A single tyrosine stood among the many aspartates and glutamates of the binding site on Immunity protein 10, from Actinomycetes. It lay on one of several strands that also carried small and hydrophobic residues, with helices and loops completing the surface.

The target sequence, possibly one domain of the protein, was: MTIKFTAQVVGVEELPDEETLLAGVAEHEDGSGLSLTFMCGLYEPDEQDTALGMDSYCLVTPDQGTAYGGVSEATLQDGVLRVVVAEHDLEALKLDETDIEAGLAVDNESVEQLRRGLRRILAYGRLDARPAIIRL

The binder was a nanobody (VHH), which started as: EVQLVESGGGLVQAGGSLRLSCAASGFLFGLHVMGWYRQAPGKQRVVVASIEPFGGADYANSVKGRFTISRDNAKNTVYLQMNSLKPEDTAVYYCARIMTLGSGERKSWGQGTQVTVSS

Modelled complex:
């Protein structure tokens, strides 16, 4: 089974005050519906992050679903973002399915910004958190 | 640049109501958890209410049933409706964007708006 939605919101934000890079897709501008938010630091993880297993990118889903690492596939082709997450992260992400597809109902500039943002975020931190399949 | 600008504070008698507003700019508002915090003189800043992008709201026990957080994503605005105000609600109220990354929460703050509740 695959979770599918159409994203009306696509954005990449560099947030210096929070030292965070964020890339997100969301179904609705009002914040309702489905969303995927990817985050990483602007600087290398510190010792406390590493000790807690938080030395990777982070994926946030609705209802504060959160996992560090755990993305096994990220592809962006023909205006569709496909994300596959590890089964063992489903509970933490509050998801029922590992496969997610977001159709991007935005202009090409926004899709290219998303592509660049995801390349940076998914490469952040410990190497074993990188998706095995990246087609960005 | 992220900006959070609070308004709507003031002096009100106990039992009264106020509505706080927070105008947000410089980020994708609809993707973020927003919240209200308050700081009474000599005390730590503490959470009052938070609201997820999808409308799920949480409240401190001391304000449940009296305060309501809401958001209008078309206006990039978060509200705090405060009813049945008590003198112990007197504080500076801060709008916050709340992010959790790494070992702790990260927050962007506004400058705050003073709420004073007289008996």
């Amino acid at each position: 089974m695959t979770i599918k939605f159409t994203a009306q919101v696509v954005g990449v934000e560099e947030l210096p005050d929070e030292e965070t890079l964020l890339a997100g897709v969301a179904e609705h501008e009002d914040g309702s519906g489905l969303s995927l938010t990817f985050m990483c630091g602007l600087y290398e993880p510190d010792e406390q992050d590493t000790a807690l297993g938080m030395d990777s990118y982070c994926l946030v889903t609705p209802d504060q679903g959160t996992a560090y690492g755990g993305v096994s596939e990220a592809t962006l082709q023909d205006g569709v973002l496909r994300v596959v997450v590890a089964e063992h992260d489903l509970e933490a992400l509050k998801l029922d399915e590992t496969d997610i597809e977001a159709g991007l109902a935005v202009d090409n500039e926004s899709v290219e910004q998303l592509r660049r943002g995801l390349r940076r975020i998914l490469a952040y931190g410990r190497l074993d958190a990188r998706p095995a399949i990246i087609r960005l | 640049e992220v900006q959070l600008v609070e308004s709507g504070g003031g002096l009100v008698q106990a039992g009264g109501s106020l509505r706080l507003s927070c105008a947000a700019s410089g980020f994708l508002f609809g993707l973020h958890v927003m919240g209200w915090y308050r700081q009474a003189p000599g005390k730590q800043r503490v959470v009052v209410a938070s609201i997820e992008p999808f409308g799920g709201a949480d409240y401190a026990n001391s304000v449940k049933g009296r305060f309501t957080i809401s958001r209008d994503n078309a206006k990039n605005t978060v509200y705090l409706q405060m009813n049945s105000l008590k003198p112990e609600d007197t504080a500076v109220y801060y709008c916050a964007r709340i992010m959790t990354l790494g070992s702790g929460e990260r927050k962007s703050w506004g400058q705050g708006t003073q709420v004073t509740v007289s008996s």

All structures and effects on binding described here were computed predictions, not measurements. Each mutant was made from the best design so far, the working design, and compared with it. Residues are numbered sequentially along each chain, not by an antibody scheme.

## Mutant 1: R106M

The CDR3 replacement R106M was predicted to impair binding. It exchanged a positive side chain for a flexible, neutral one. Neither version could be placed reliably on the target, so no contact explained the result. The starting sequence remained the working design.

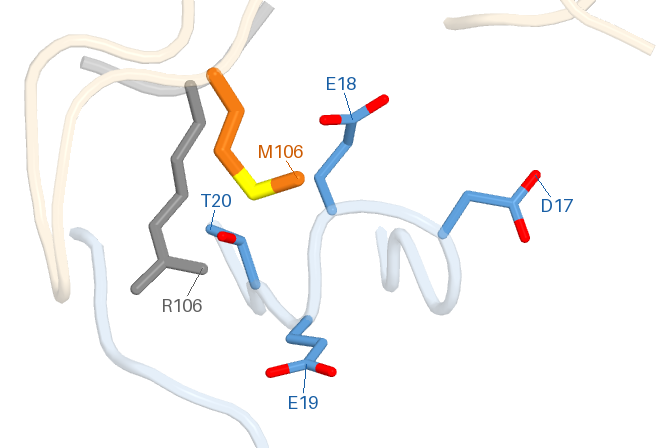
R106M near target D17, E18, E19 and T20, with the old side chain in gray, the new one in orange and target residues in blue. Throughout, dashed lines are the polar contacts of just the one model drawn; the discussion ignores those that don't recur across predictions.

## Mutant 2: L28H

L28H, in CDR1, gave a poorer predicted binder. A polar ring took the place of an aliphatic side chain, but the binding mode was uncertain with either, leaving the cause unknown. Leucine was retained.

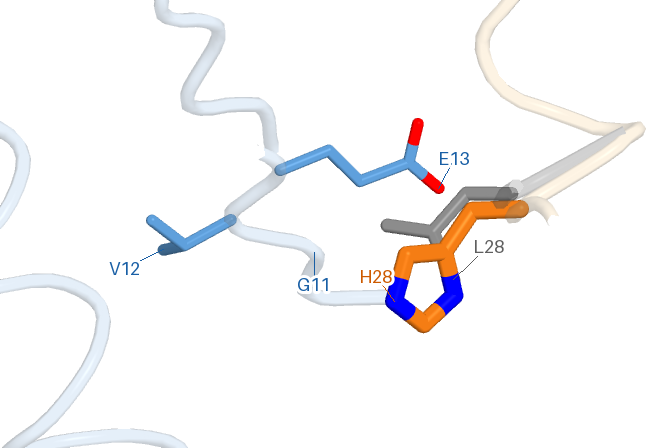
L28H beside target G11, V12 and E13.

## Mutant 3: L101I

L101I, in CDR3, was predicted to be deleterious. Isoleucine matches leucine in size but branches closer to the backbone. Without a trustworthy arrangement of either complex, that difference could not be tied to any contact, and the replacement was dropped.

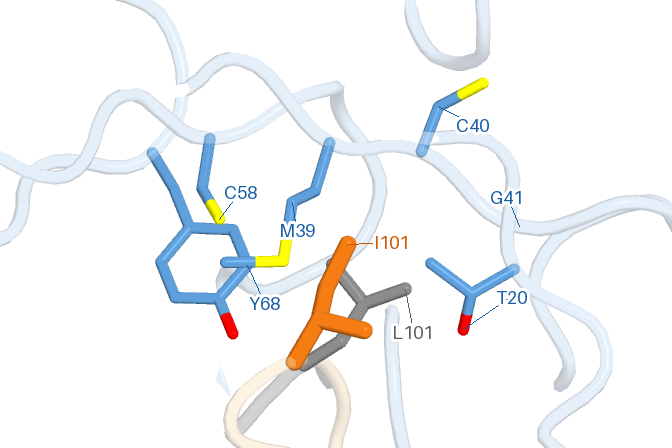
L101I with target T20, M39, C40, G41, C58 and Y68.

## Mutant 4: G104K

With G104K in CDR3, the nanobody was predicted to bind better. The glycine version had no well-defined placement, whereas the mutant settled onto the target with its new lysine in a salt bridge to target D46. A positive charge reaching this acidic loop residue plausibly helped to anchor CDR3, and losing a glycine may also have made the loop less flexible. This mutant became the working design.

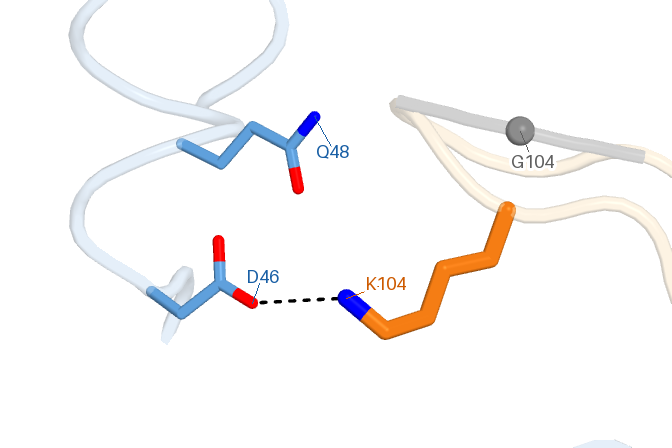
G104K alongside target D46 and Q48.

## Mutant 5: G30V

G30V, in CDR1, was predicted to stabilize the complex. Glycine had made no consistent contact with the target, while valine rested against target V9, a strand residue. The benefit probably came from burying nonpolar surface where the binder had previously offered no side chain. G30V was carried forward with G104K.

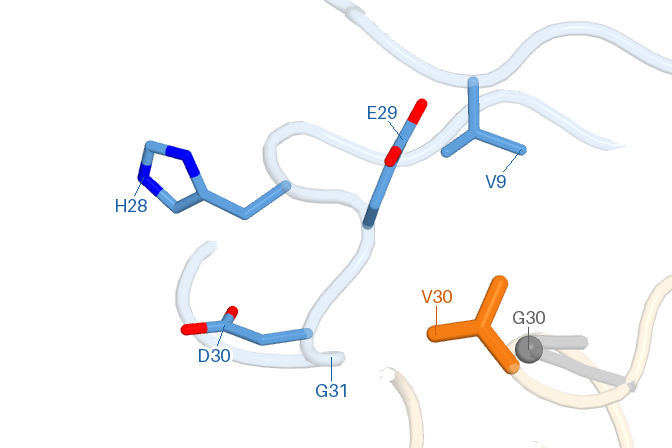
G30V with target V9 and the loop from H28 to G31.

## Mutant 6: V30K

At the same CDR1 position, V30K was predicted to destabilize the complex. Lysine kept the contact with target V9 and added a salt bridge to target E29, but the interface shifted elsewhere. Binder L31 gained packing against target G11 and L22, while binder F54 left target P62, binder L101 left target T20, and framework N73 of the binder lost its hydrogen bond to the backbone of target D30.

These scattered losses may have outweighed the new charge pair, a reminder to look beyond the replaced residue. Valine stayed.

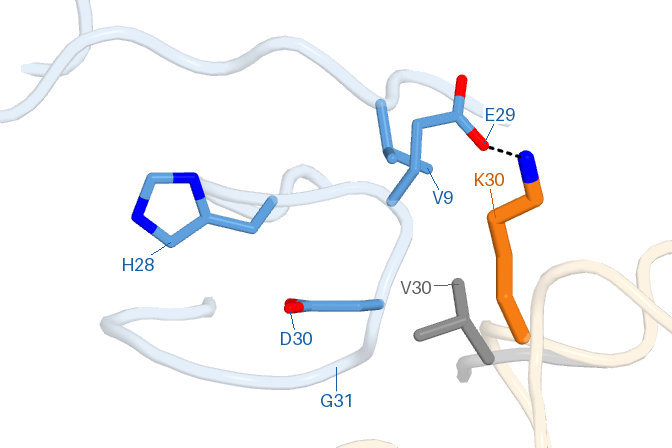
V30K near target V9, H28, E29, D30 and G31.

## Mutant 7: S103N

S103N, in CDR3, was predicted to be neutral. Serine had hydrogen-bonded to target Q48 and D49, and asparagine bonded to target D46 and D49 instead. Both lay against Q48 and kept a backbone hydrogen bond to D49. One polar partner had apparently been traded for another of similar value, and the working design kept serine.

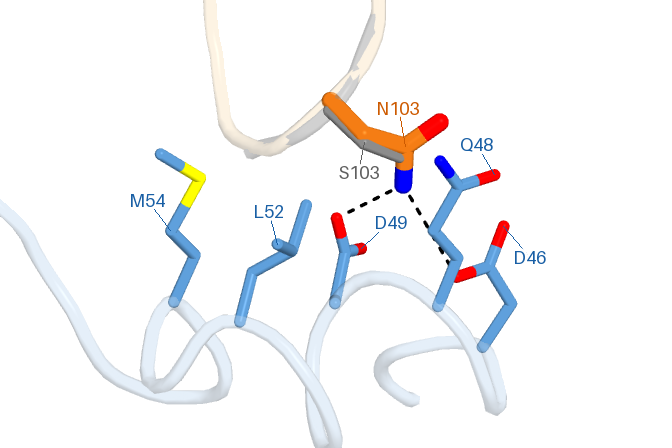
S103N among target D46, Q48, D49, L52 and M54.

## Mutant 8: S103L

S103L left predicted binding about the same. Leucine gave up the side-chain hydrogen bonds of serine, but extended its packing from target Q48 to L52 and M54. The backbone hydrogen bond to target D49 persisted. This CDR3 position seemed to accept either polar or nonpolar chemistry, perhaps because both kinds of partner were in reach and the backbone bond needed neither. The replacement was not adopted.

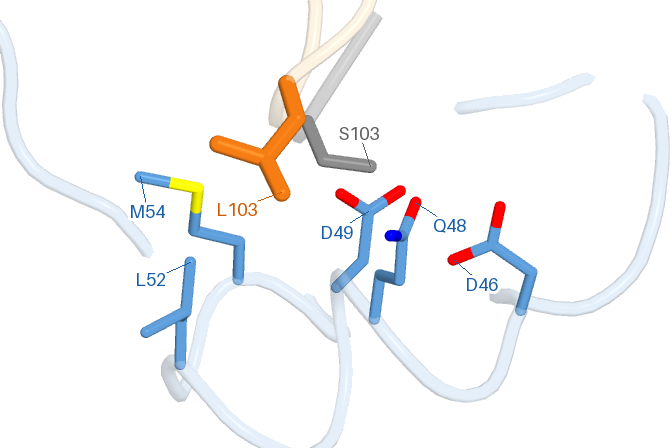
S103L with target D46, Q48, D49, L52 and M54.

## Mutant 9: P53D

The CDR2 replacement P53D had no clear effect on predicted binding. Proline only grazed target G31, and aspartate did no more. With so little contact, even a substantial change in chemistry probably had little to act on. Proline was kept.

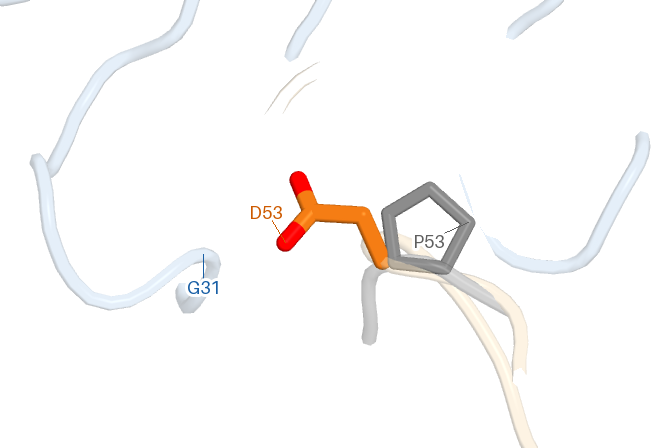
P53D next to target G31.

## Mutant 10: L101W

L101W, in CDR3, was predicted to bind about as well as the working design. Leucine had packed against target T20, M39 and C40. Tryptophan kept these partners, reached target G41 and C58, and hydrogen-bonded to T20, while binder V30 gained contact with target G31.

Against this, binder E52 and S103 lost their hydrogen bonds to target Q64 and Q48, respectively, and binder R106 stopped packing against target E19. The larger ring seemed to fit at the cost of offsetting adjustments, and leucine remained.

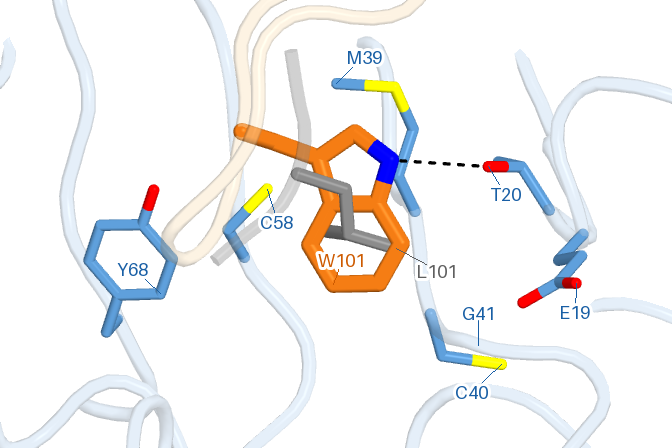
L101W amid target residues including T20, M39, C40, G41 and C58.

## Mutant 11: V30L

V30L, in CDR1, was predicted neither to improve nor to impair binding. Like valine, leucine lay against target V9, and it also reached target E29. The extra reach brought no evident benefit, suggesting that a small aliphatic side chain already supplied what was useful here. The working design kept V30.

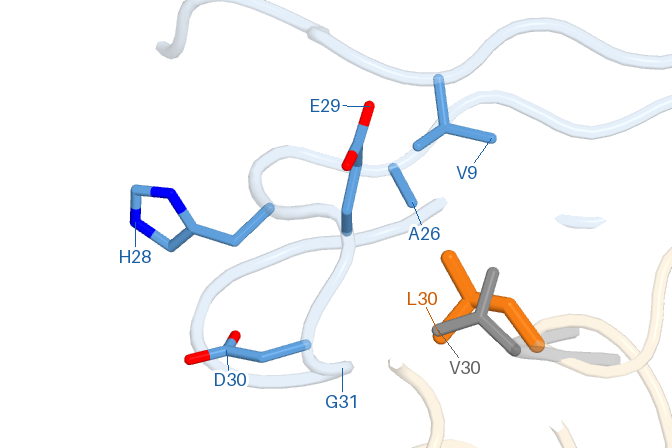
V30L beside target V9, A26 and the loop from H28 to G31.

## Mutant 12: L31T

The CDR1 replacement L31T gave a far poorer predicted binder. Leucine had packed onto target G24, whereas threonine only brushed target A26 and T37. The neighbouring binder residue, H32, also lost its hydrogen bond to target E13.

A glycine in a strand leaves room that a partner's side chain can fill. The shorter, more polar threonine probably failed to fill it, and may have unsettled the adjoining loop as well. Leucine was retained.

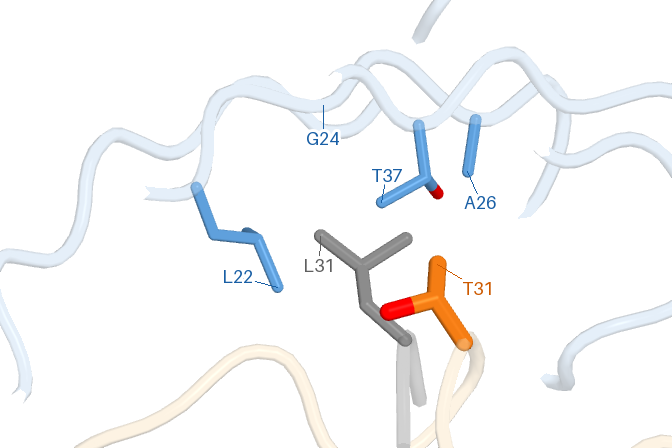
L31T with target L22, G24, A26 and T37.

## Mutant 13: F54R

F54R, in CDR2, was predicted to improve binding. Phenylalanine had lain against target G31, S35 and P62. Arginine preserved the P62 contact, hydrogen-bonded to the backbone of target G33 and formed a salt bridge with target D63. Nearby, target Q64 gained packing from binder V33 and lost its hydrogen bond with binder E52.

Arginine likely suited these polar loops because its aliphatic stem could still pack while its charged tip engaged groups that a phenyl ring could not. F54R joined the working design.

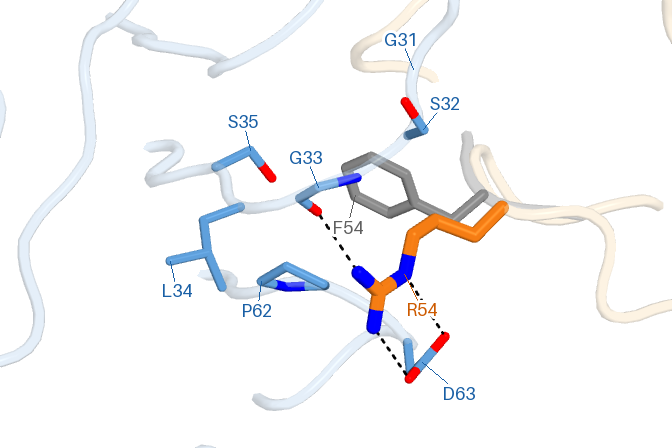
F54R near target G31 to S35, P62 and D63.

## Mutant 14: E52S

Also in CDR2, E52S was predicted to be neutral. Glutamate had packed against target Q64 with its negative charge close to that of target D63. Serine kept the packing and removed the like-charge pairing, yet brought no advantage. The repulsion may have been mild, perhaps tempered by binder R54. Glutamate stayed.

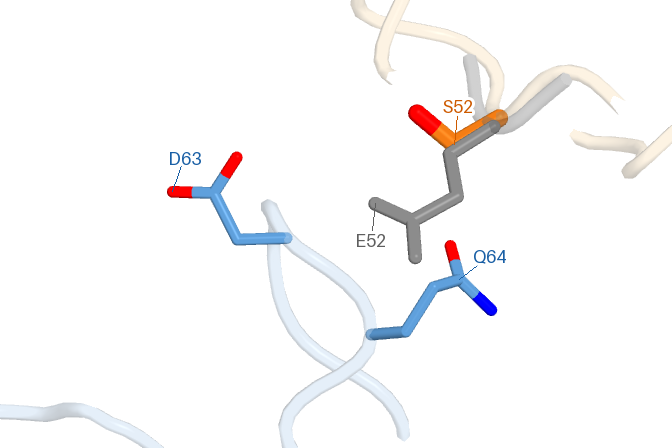
E52S alongside target D63 and Q64.

## Mutant 15: L28T

With L28T in CDR1, the predicted stability of the complex was essentially unchanged. Leucine had packed against target G11 and E13. Threonine kept the G11 contact and swapped the packing on E13 for a hydrogen bond, and both residues bonded to E13 through their backbone. The trade appeared even, although the earlier histidine result indicated that not every polar side chain would do. L28 was retained.

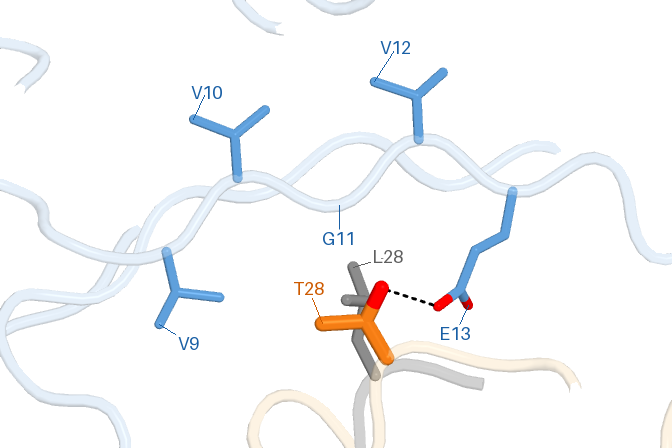
L28T beside the target stretch from V9 to E13.

## Mutant 16: M99V

M99V, in CDR3, was predicted to be beneficial. Methionine had touched target L15, E18 and T20, and valine kept only E18 and T20. Binder R97 also lost its packing with target L15, as did binder V33 with target Q64. The contacts therefore did not explain the gain, though a compact, beta-branched residue may have restrained the loop better than a flexible methionine. The replacement was carried forward.

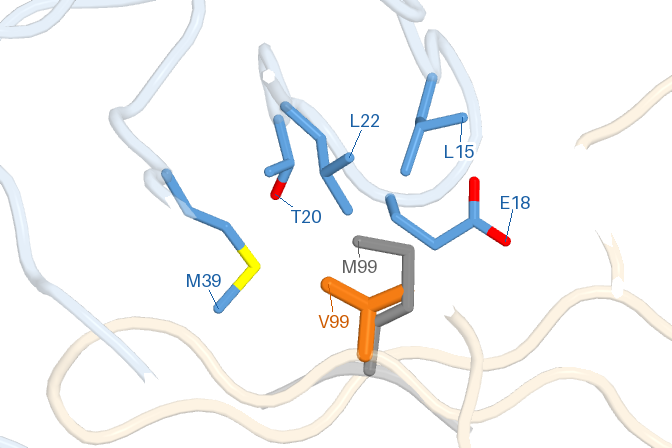
M99V among target L15, E18, T20, L22 and M39.

## Mutant 17: D58N

D58N, in CDR2, made no appreciable difference to predicted binding. Neither aspartate nor asparagine held a persistent contact with the target. Removing a negative charge away from the interface apparently offered little, even against an acidic partner, and the working design was unchanged.

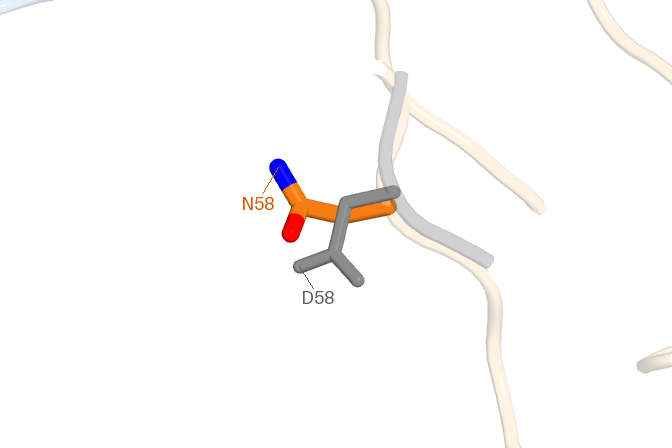
D58N, with no target residue near enough to be drawn.

## What the target favored

The best design overall was mutant 16, which combined G30V, F54R, M99V and G104K. It was predicted to bind far better than the starting nanobody, with a confidently modelled interface.

Its sequence was: EVQLVESGGGLVQAGGSLRLSCAASGFLFVLHVMGWYRQAPGKQRVVVASIEPRGGADYANSVKGRFTISRDNAKNTVYLQMNSLKPEDTAVYYCARIVTLGSKERKSWGQGTQVTVSS

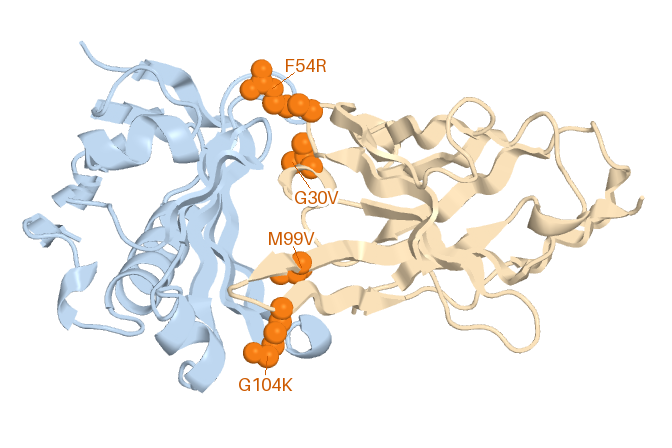
The whole final complex, with the target in pale blue, the binder in pale orange and the side chains that differ from the start as orange spheres.

Over the target's strands, the predictions favored aliphatic side chains of suitable size. Binder L31, lying over target G24, was the most sensitive position tested. Binder position 30 did best with valine or leucine against target V9, and position 99 preferred valine to methionine beside target E18 and T20. Binder position 101 accepted leucine or tryptophan against target T20, M39 and C40.

Around this core, the predictions favored positive side chains facing acidic residues. Binder K104 paired with target D46, binder R97 with target E18, and binder R106 with target E19. Binder R54 held target P62 and the G33 backbone, although its salt bridge to target D63 was absent from the final model. Hydrogen bonds completed the interface, linking binder H32, N73 and S108 to target E13, D30 and E18, and the backbones of binder L28, G102 and S103 to target E13, Y68 and D49, respectively. The replacements tried at binder positions 52, 53, 58 and 103 were all tolerated.

The binder changes to avoid, by these predictions, were above all threonine at 31, and also lysine at 30, where a new salt bridge came with losses elsewhere. Histidine at 28, isoleucine at 101 and methionine at 106 were disfavored too, though they were tested only before the binding mode was well defined. Overall, the modelled target favored a well-fitted hydrophobic core, with positive charge placed where it left that packing intact.